Student: What is the target, and where does the binder sit on it?

Tutor: It is thioredoxin, a small redox protein, from the sponge Geodia cydonium. The binder, an antibody Fv, is modelled against a site made of several loops and part of a helix.

Student: The target sequence is: MVNFLKTKADFDQALKDAGDKLVVIDFTASWCGPCQRIAPKYVEMAKEFPDVIFYKVDVDENDETAEAEKIQAMPTFKFYKSGKALSDYVQGANEAGLREKIKKNK

The starting Fv is: VH: QVQLQESGAGLVKPSETLSLTCGVAGGTINIYIWSWIRQPPGKGLEWIGEIIDGETTNYNPSLKSRVTISVDTSKSQFSLKLSSVTAADTAVYYCARARVTEGGLKVFQYWGQGTLVTVSS VL: DIQMTQSPSILSASVGDRVTITCRASQSIIYGVAWYQQKPGKAPTLVIYDNSKLHSGVPSRFSGTESGTEFTLTISSLQPDDFATYYCQQSDPTSYTFGQGTKLEIK

Co-folded model of the target and the binder:
């Protein structure tokens, strides 16, 4: 099970708490078909990579974070280390690409 | 904070097309649910239609044959066109952003200030 | 189509009163009801969602309930700022329906 970061403050604290571990964040919405189709695979990846931290942000509930992180399409997966966004990201329901980027940046 | 602002002609002749634009500031246009709602003077609210994620549209069945809603992502705007207007289309027109709650209900979280459109010869 | 019928159409009350506004759905609804407040010349603002949850910044004197197809908005101790028109609203996946409104006036 992957937890939602419900506020910008929760998002900031989660990045701070992660230290130097890779953090993956799925920017999603309940009404987004592609987002819902990849969701089970995202849960599988959380089990597959226990040394990586996984979260979700619902863009309706946490639009402050979605706007601050400049989300332009859904789903979008962003990667963070040491409180900073990495240049890698994945747009769309691209399971293979997501796994590849996780392996690369962990 | 996201801010919505309606614009367009305040006077439209019968049988012509009512055309409004909603400018969106402080937020992205292409990942949310955007709606038009109207209110005839002294009367209640009527939902006109929505565009979801910049592509899927749903319209009020009573208006759907006359309604087009579209997005212009380059200008951060979405628009309403209502064809073949009559005096019955005189109303304050609001743009709004909707969200889906935890309960699955769609609600209007952000509203523009509204703009009056009068249909008159 | 689901119709939302509000009662009363006009409600006169004094500061400090407890007031209740009712909204009835013409058939069962799945997702519950929202309530909006609208002052003259202004856009509506969200008060209650999911039948009973307060929108951010809404005073705790506002509350909502649901029983079958009947939904209520209650203001426990009416303040001057609360005189306005109130609308209930339901949605399904593809449409939205508002009640016709209840005008809350100073007695």

How should I read the comparisons?

Tutor: Residues are numbered sequentially along each chain, with H: and L: marking the binder's heavy and light chains; target residues have no prefix. Each step is compared with the incumbent, the best design so far. However plausible they seem, the structures and binding effects are computed, not measured.

Student: What does H:Thr28Ser do in CDR-H1?

Tutor: Predicted affinity is about the same, so threonine stays. Serine keeps the backbone hydrogen bond to the target's Glu67 but loses the side-chain one, apparently at little cost here.

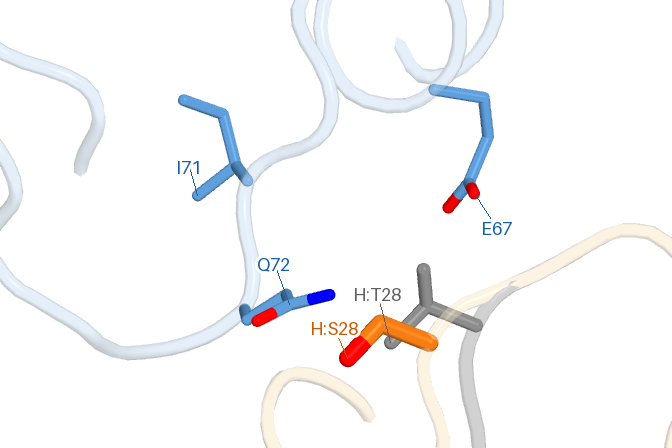
H:Thr28Ser near Glu67, Ile71 and Gln72, with the old side chain gray, the new one orange and target residues blue. In every panel, a dashed line is a polar contact in that particular model; only those that persist from model to model count as bonds in the text.

Student: And H:Phe108Leu, in CDR-H3?

Tutor: It is favored by the calculation and becomes the incumbent. Neither side chain makes lasting contact with the target, but H:Arg99 gains a salt bridge to Glu61. The smaller leucine may act indirectly, by changing how the loop settles.

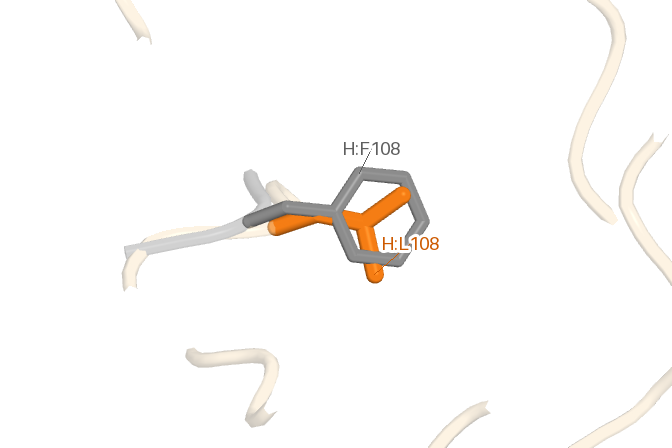
H:Phe108Leu, with no target residue near enough to draw.

Student: What happens to H:Thr28Ser with that leucine present?

Tutor: Predicted affinity is far lower, and threonine is retained. In this incumbent it rests against Glu67. Serine preserves the backbone hydrogen bond and adds a bond to Gln72, but gives up that packing. The missing methyl group may matter, though the contacts hardly explain so large a drop.

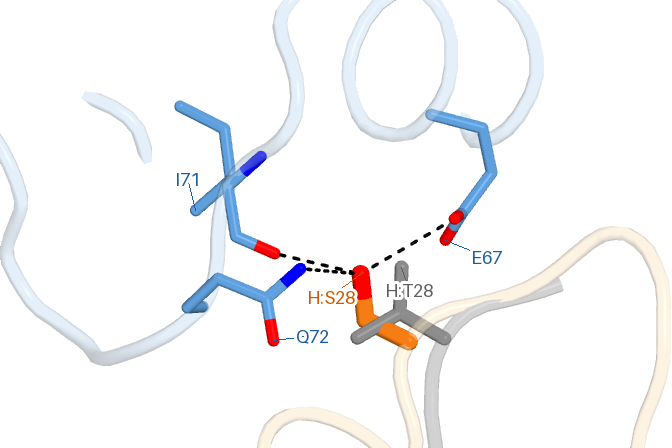
H:Thr28Ser beside Glu67, Ile71 and Gln72.

Student: How about H:Ile31Tyr, further along CDR-H1?

Tutor: It is strongly disfavored by the calculation, so isoleucine stays. H:Ile31 nestles among Val59, Ile71, Gln72, Ala73 and Met74, a largely nonpolar patch. The tyrosine variant cannot be placed reliably on the target; its long, rigid ring is probably a poor fit for that space.

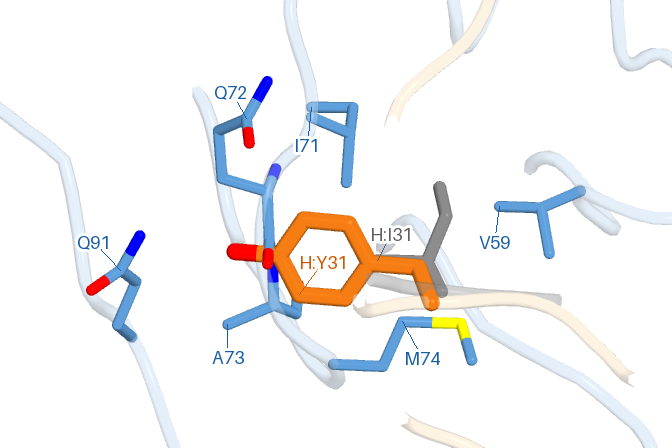
H:Ile31Tyr overlaid on the incumbent's pose, with Val59, Ile71, Gln72, Ala73 and Met74.

Student: What about reversing a charge in CDR-H3 with H:Glu102Arg?

Tutor: The predicted effect is positive, and arginine is carried forward. Glutamate only grazes Glu61, which is also negative, whereas arginine forms a salt bridge with it. That pairing seems to outweigh both the nearby positive charge of Lys6 and the loss of H:Arg99's bridge to Glu61.

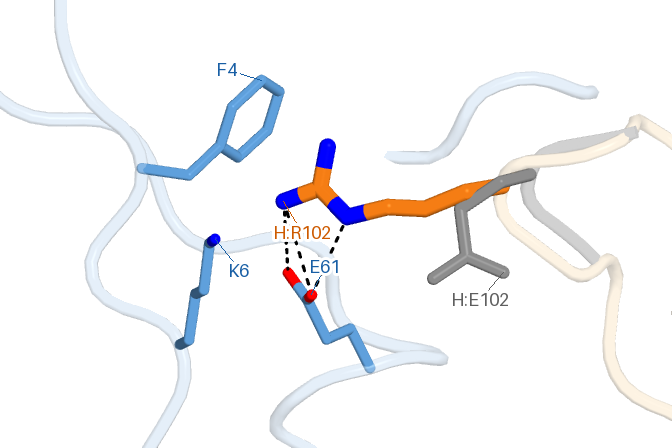
H:Glu102Arg with Phe4, Lys6 and Glu61.

Student: In the same loop, what comes of H:Val100Trp?

Tutor: The variant is much less likely to bind, by the model, and is set aside. Valine lies against the target's Trp31 while its backbone hydrogen-bonds to Asp60. With tryptophan, no dependable arrangement of the complex emerges. A backbone held so near the target may leave too little room for an indole ring.

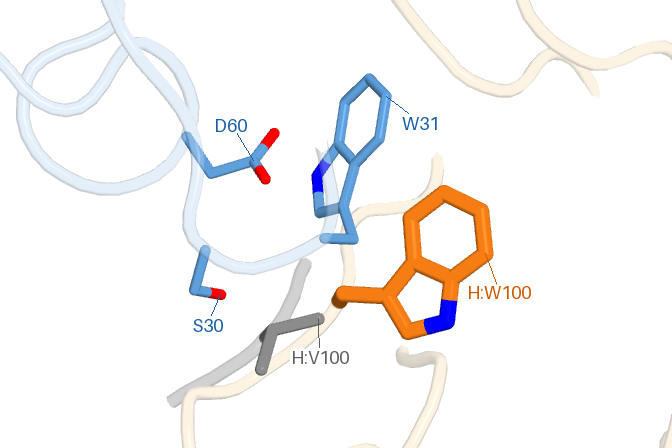
H:Val100Trp with Ser30, Trp31 and Asp60.

Student: And H:Tyr110His, at the end of CDR-H3?

Tutor: Predicted affinity is lower, so tyrosine remains. It hydrogen-bonds to Asp63, which the shorter histidine scarcely reaches. CDR-H1 changes too: H:Thr28 gains a hydrogen bond to Glu67, but it and H:Asn30 lose theirs to Gln72, and H:Ile31 comes away from Val59. The cost may therefore be spread across the interface.

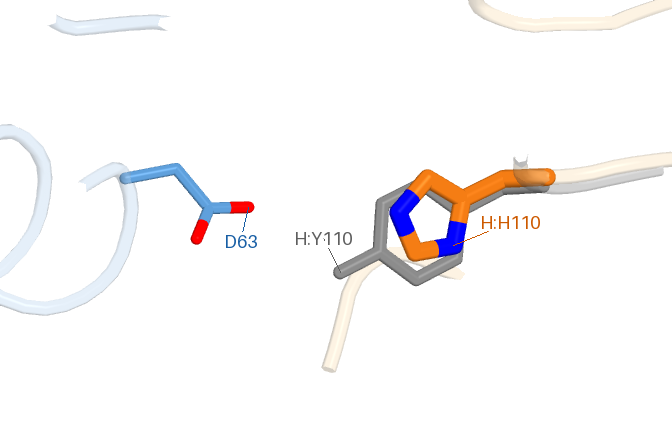
H:Tyr110His beside Asp63.

Student: What does removing a side chain do, as in H:Asp53Gly?

Tutor: This CDR-H2 mutation is favored by the calculation and joins the incumbent. Aspartate sits against Trp31, while glycine only brushes it. Elsewhere, H:Thr28 and H:Asn30 lose their hydrogen bonds to Gln72, and H:Thr28 leans on that residue instead. Shielding a carboxylate from water against an aromatic ring is costly, so removing it may be worth the lost contact.

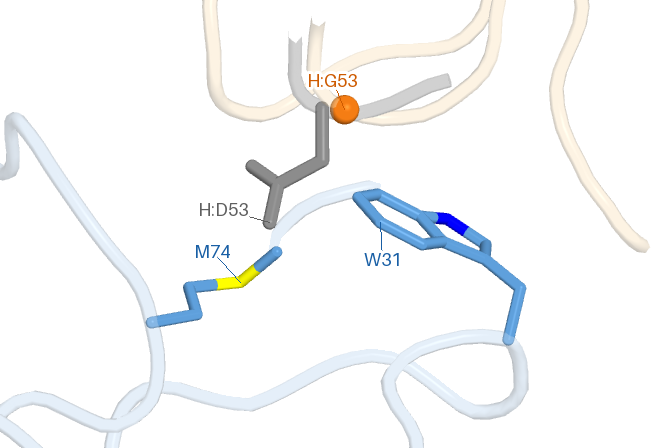
H:Asp53Gly with Trp31 and Met74.

Student: How does L:His55Gln fare, in CDR-L2?

Tutor: Predicted affinity is higher, and glutamine is kept. Neither residue engages the target consistently, so the contacts offer no explanation for the gain.

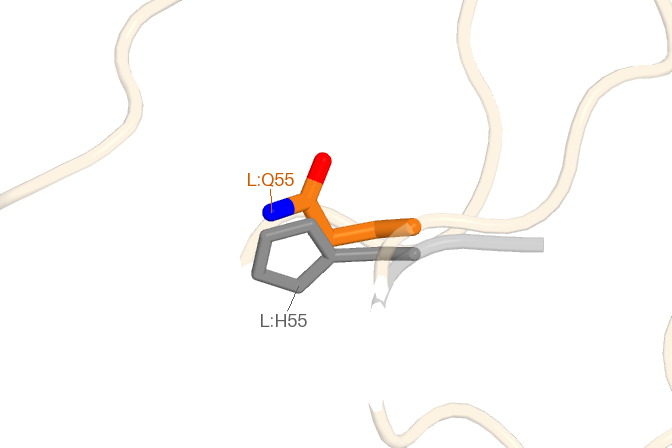
L:His55Gln, with no target residue within drawing range.

Student: What does H:Thr28Ser give on this incumbent?

Tutor: The predicted effect is roughly neutral, and threonine stays. Serine keeps both the backbone and side-chain hydrogen bonds to Glu67, and trades packing against Gln72 for a hydrogen bond to the backbone of Ile71. Set beside the earlier steps, this suggests that a mutation's effect can depend on the surrounding design.

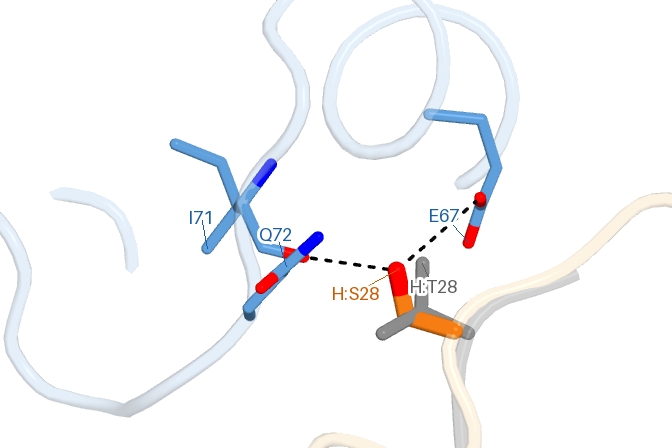
H:Thr28Ser with Glu67, Ile71 and Gln72.

Student: And exchanging one positive residue for another, H:Arg102Lys?

Tutor: The calculation has no real preference, so arginine remains. Lysine makes the same salt bridge to Glu61 and also lies near Lys6. The charge appears to count for more than the shape of the group carrying it.

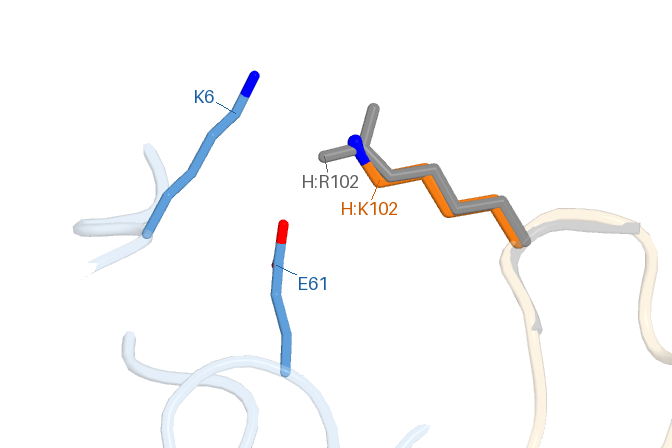
H:Arg102Lys with Lys6 and Glu61.

Student: What about L:Ser52Asn, in CDR-L2?

Tutor: Predicted affinity is essentially unchanged, and serine is retained. One small polar residue replaces another, and neither has a persistent contact with the target.

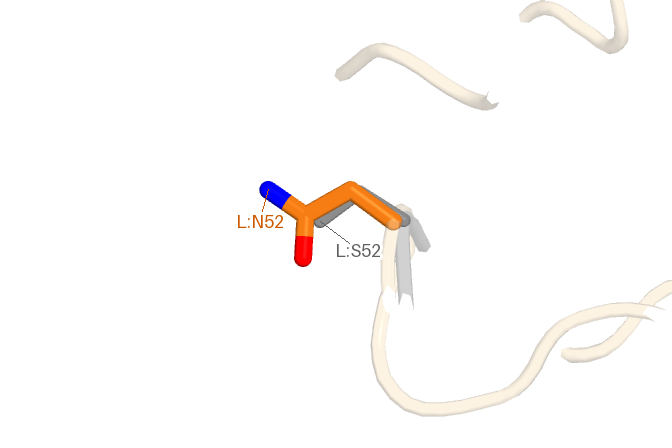
L:Ser52Asn, with no target residue close enough to show.

Student: Back in CDR-H3, what does H:Tyr110Thr do?

Tutor: The predicted effect is negative, so the incumbent stands. Here tyrosine has only a glancing contact with Asp63, and threonine has no stable one. H:Arg97 gains a salt bridge to Asp60, so the contacts alone do not account for the decline. Since histidine is also disfavored, the full tyrosine side chain may help support the loop.

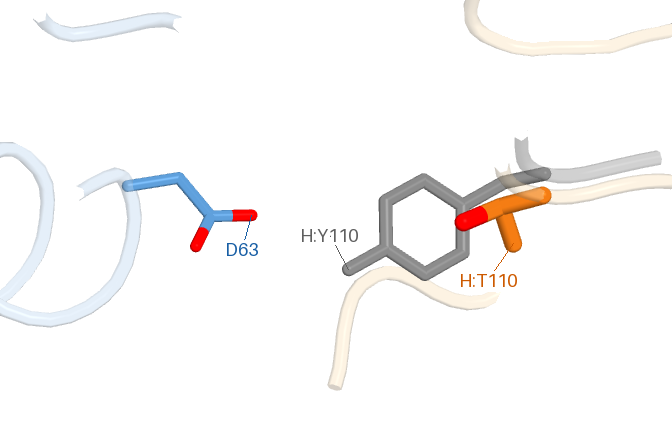
H:Tyr110Thr beside Asp63.

Student: And L:Ile29Leu, in CDR-L1?

Tutor: It is about as likely to bind, by the model, and is not adopted. The two side chains are nonpolar isomers, and neither stays in touch with the target.

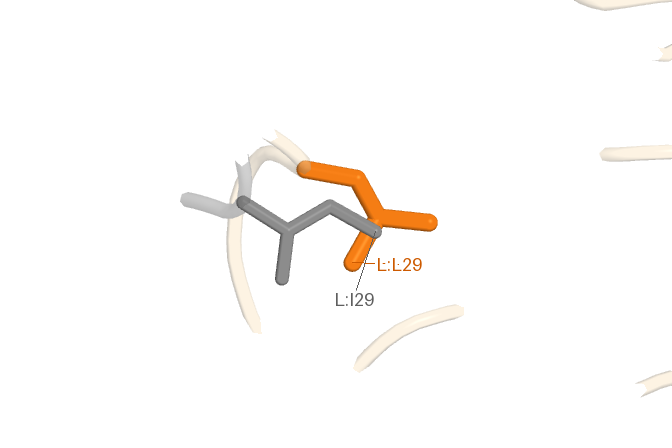
L:Ile29Leu, with no target residue near enough to appear.

Student: What follows from H:Ile33Thr, in CDR-H1?

Tutor: Predicted affinity is far lower, and isoleucine stays. It presses against Trp31, a contact that the smaller, more polar threonine fails to hold. H:Thr28 also loses a hydrogen bond to Glu67. The target's indole ring seems to need a nonpolar partner here.

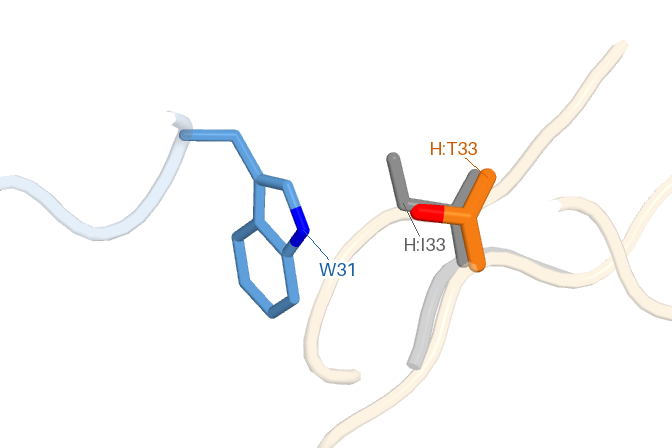
H:Ile33Thr beside Trp31.

Student: How does H:Ile31Asp compare with the incumbent?

Tutor: It is heavily disfavored by the calculation and is dropped. Isoleucine fits against Val59 and the stretch from Ile71 to Met74, whereas the aspartate variant has no trustworthy placement. Burying a charge there would probably be expensive. Together with the tyrosine result, this points to a need for both moderate size and nonpolar character.

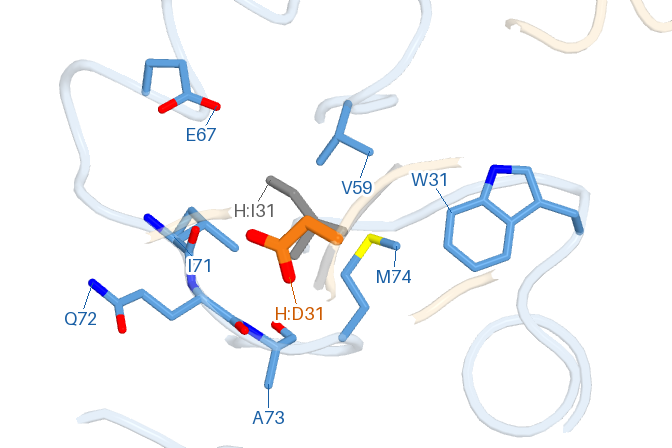
H:Ile31Asp overlaid on the incumbent's pose, with target residues including Val59, Ile71, Gln72, Ala73 and Met74.

Student: And H:Ile33Met?

Tutor: It is less likely to bind, by the model, though the penalty is smaller than for threonine; isoleucine is kept. Methionine still lies against Trp31, so no lost contact explains the result. Its flexible, unbranched chain may fit less snugly or cost more to hold still.

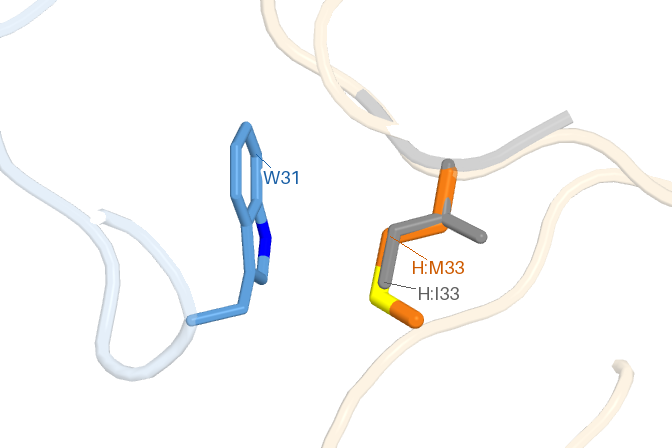
H:Ile33Met beside Trp31.

Student: Which design ranks highest overall?

Tutor: The one carrying H:Asp53Gly/H:Glu102Arg/H:Phe108Leu/L:His55Gln. Its predicted affinity is far higher than that of the start, and its interface is modelled with confidence.

Its sequence is: VH: QVQLQESGAGLVKPSETLSLTCGVAGGTINIYIWSWIRQPPGKGLEWIGEIIGGETTNYNPSLKSRVTISVDTSKSQFSLKLSSVTAADTAVYYCARARVTRGGLKVLQYWGQGTLVTVSS VL: DIQMTQSPSILSASVGDRVTITCRASQSIIYGVAWYQQKPGKAPTLVIYDNSKLQSGVPSRFSGTESGTEFTLTISSLQPDDFATYYCQQSDPTSYTFGQGTKLEIK

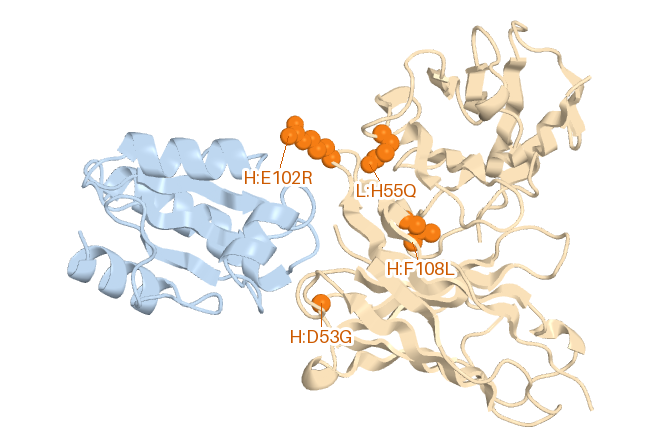
The whole final complex, with the target pale blue, the binder pale orange and the side chains that differ from the start as orange spheres.

Student: So what does this target want from a binder?

Tutor: The predictions favor a heavy-chain interface built on medium-sized, branched, nonpolar side chains. H:Ile31 fits against Val59 and Ile71 through Met74, while H:Ile33, H:Ile52 and H:Val100 gather around the target's Trp31.

Polar partners meet the site's acidic residues. H:Thr28 and H:Tyr32 hydrogen-bond to Glu67, H:Arg97 forms a salt bridge with Asp63, and H:Arg99 and the backbone of H:Val100 engage Asp60. Of the residues named, H:Tyr32, H:Ile52, H:Arg97 and H:Arg99 are never varied, so their roles rest on modelled contacts alone. Opposite Glu61, the calculation prefers a positive charge, either H:Arg102 or H:Lys102. It also favors H:Gly53, H:Leu108, H:Tyr110 and L:Gln55, despite their having little or no direct contact in the final design.

The predictions argue against large aromatics in place of H:Ile31 or H:Val100, and against acidic side chains on the nonpolar patch, beside Trp31 or facing Glu61. They also discourage a polar or more flexible replacement for H:Ile33, or a shorter one for H:Tyr110. Serine in place of H:Thr28 is at best neutral, so threonine is the safer predicted choice.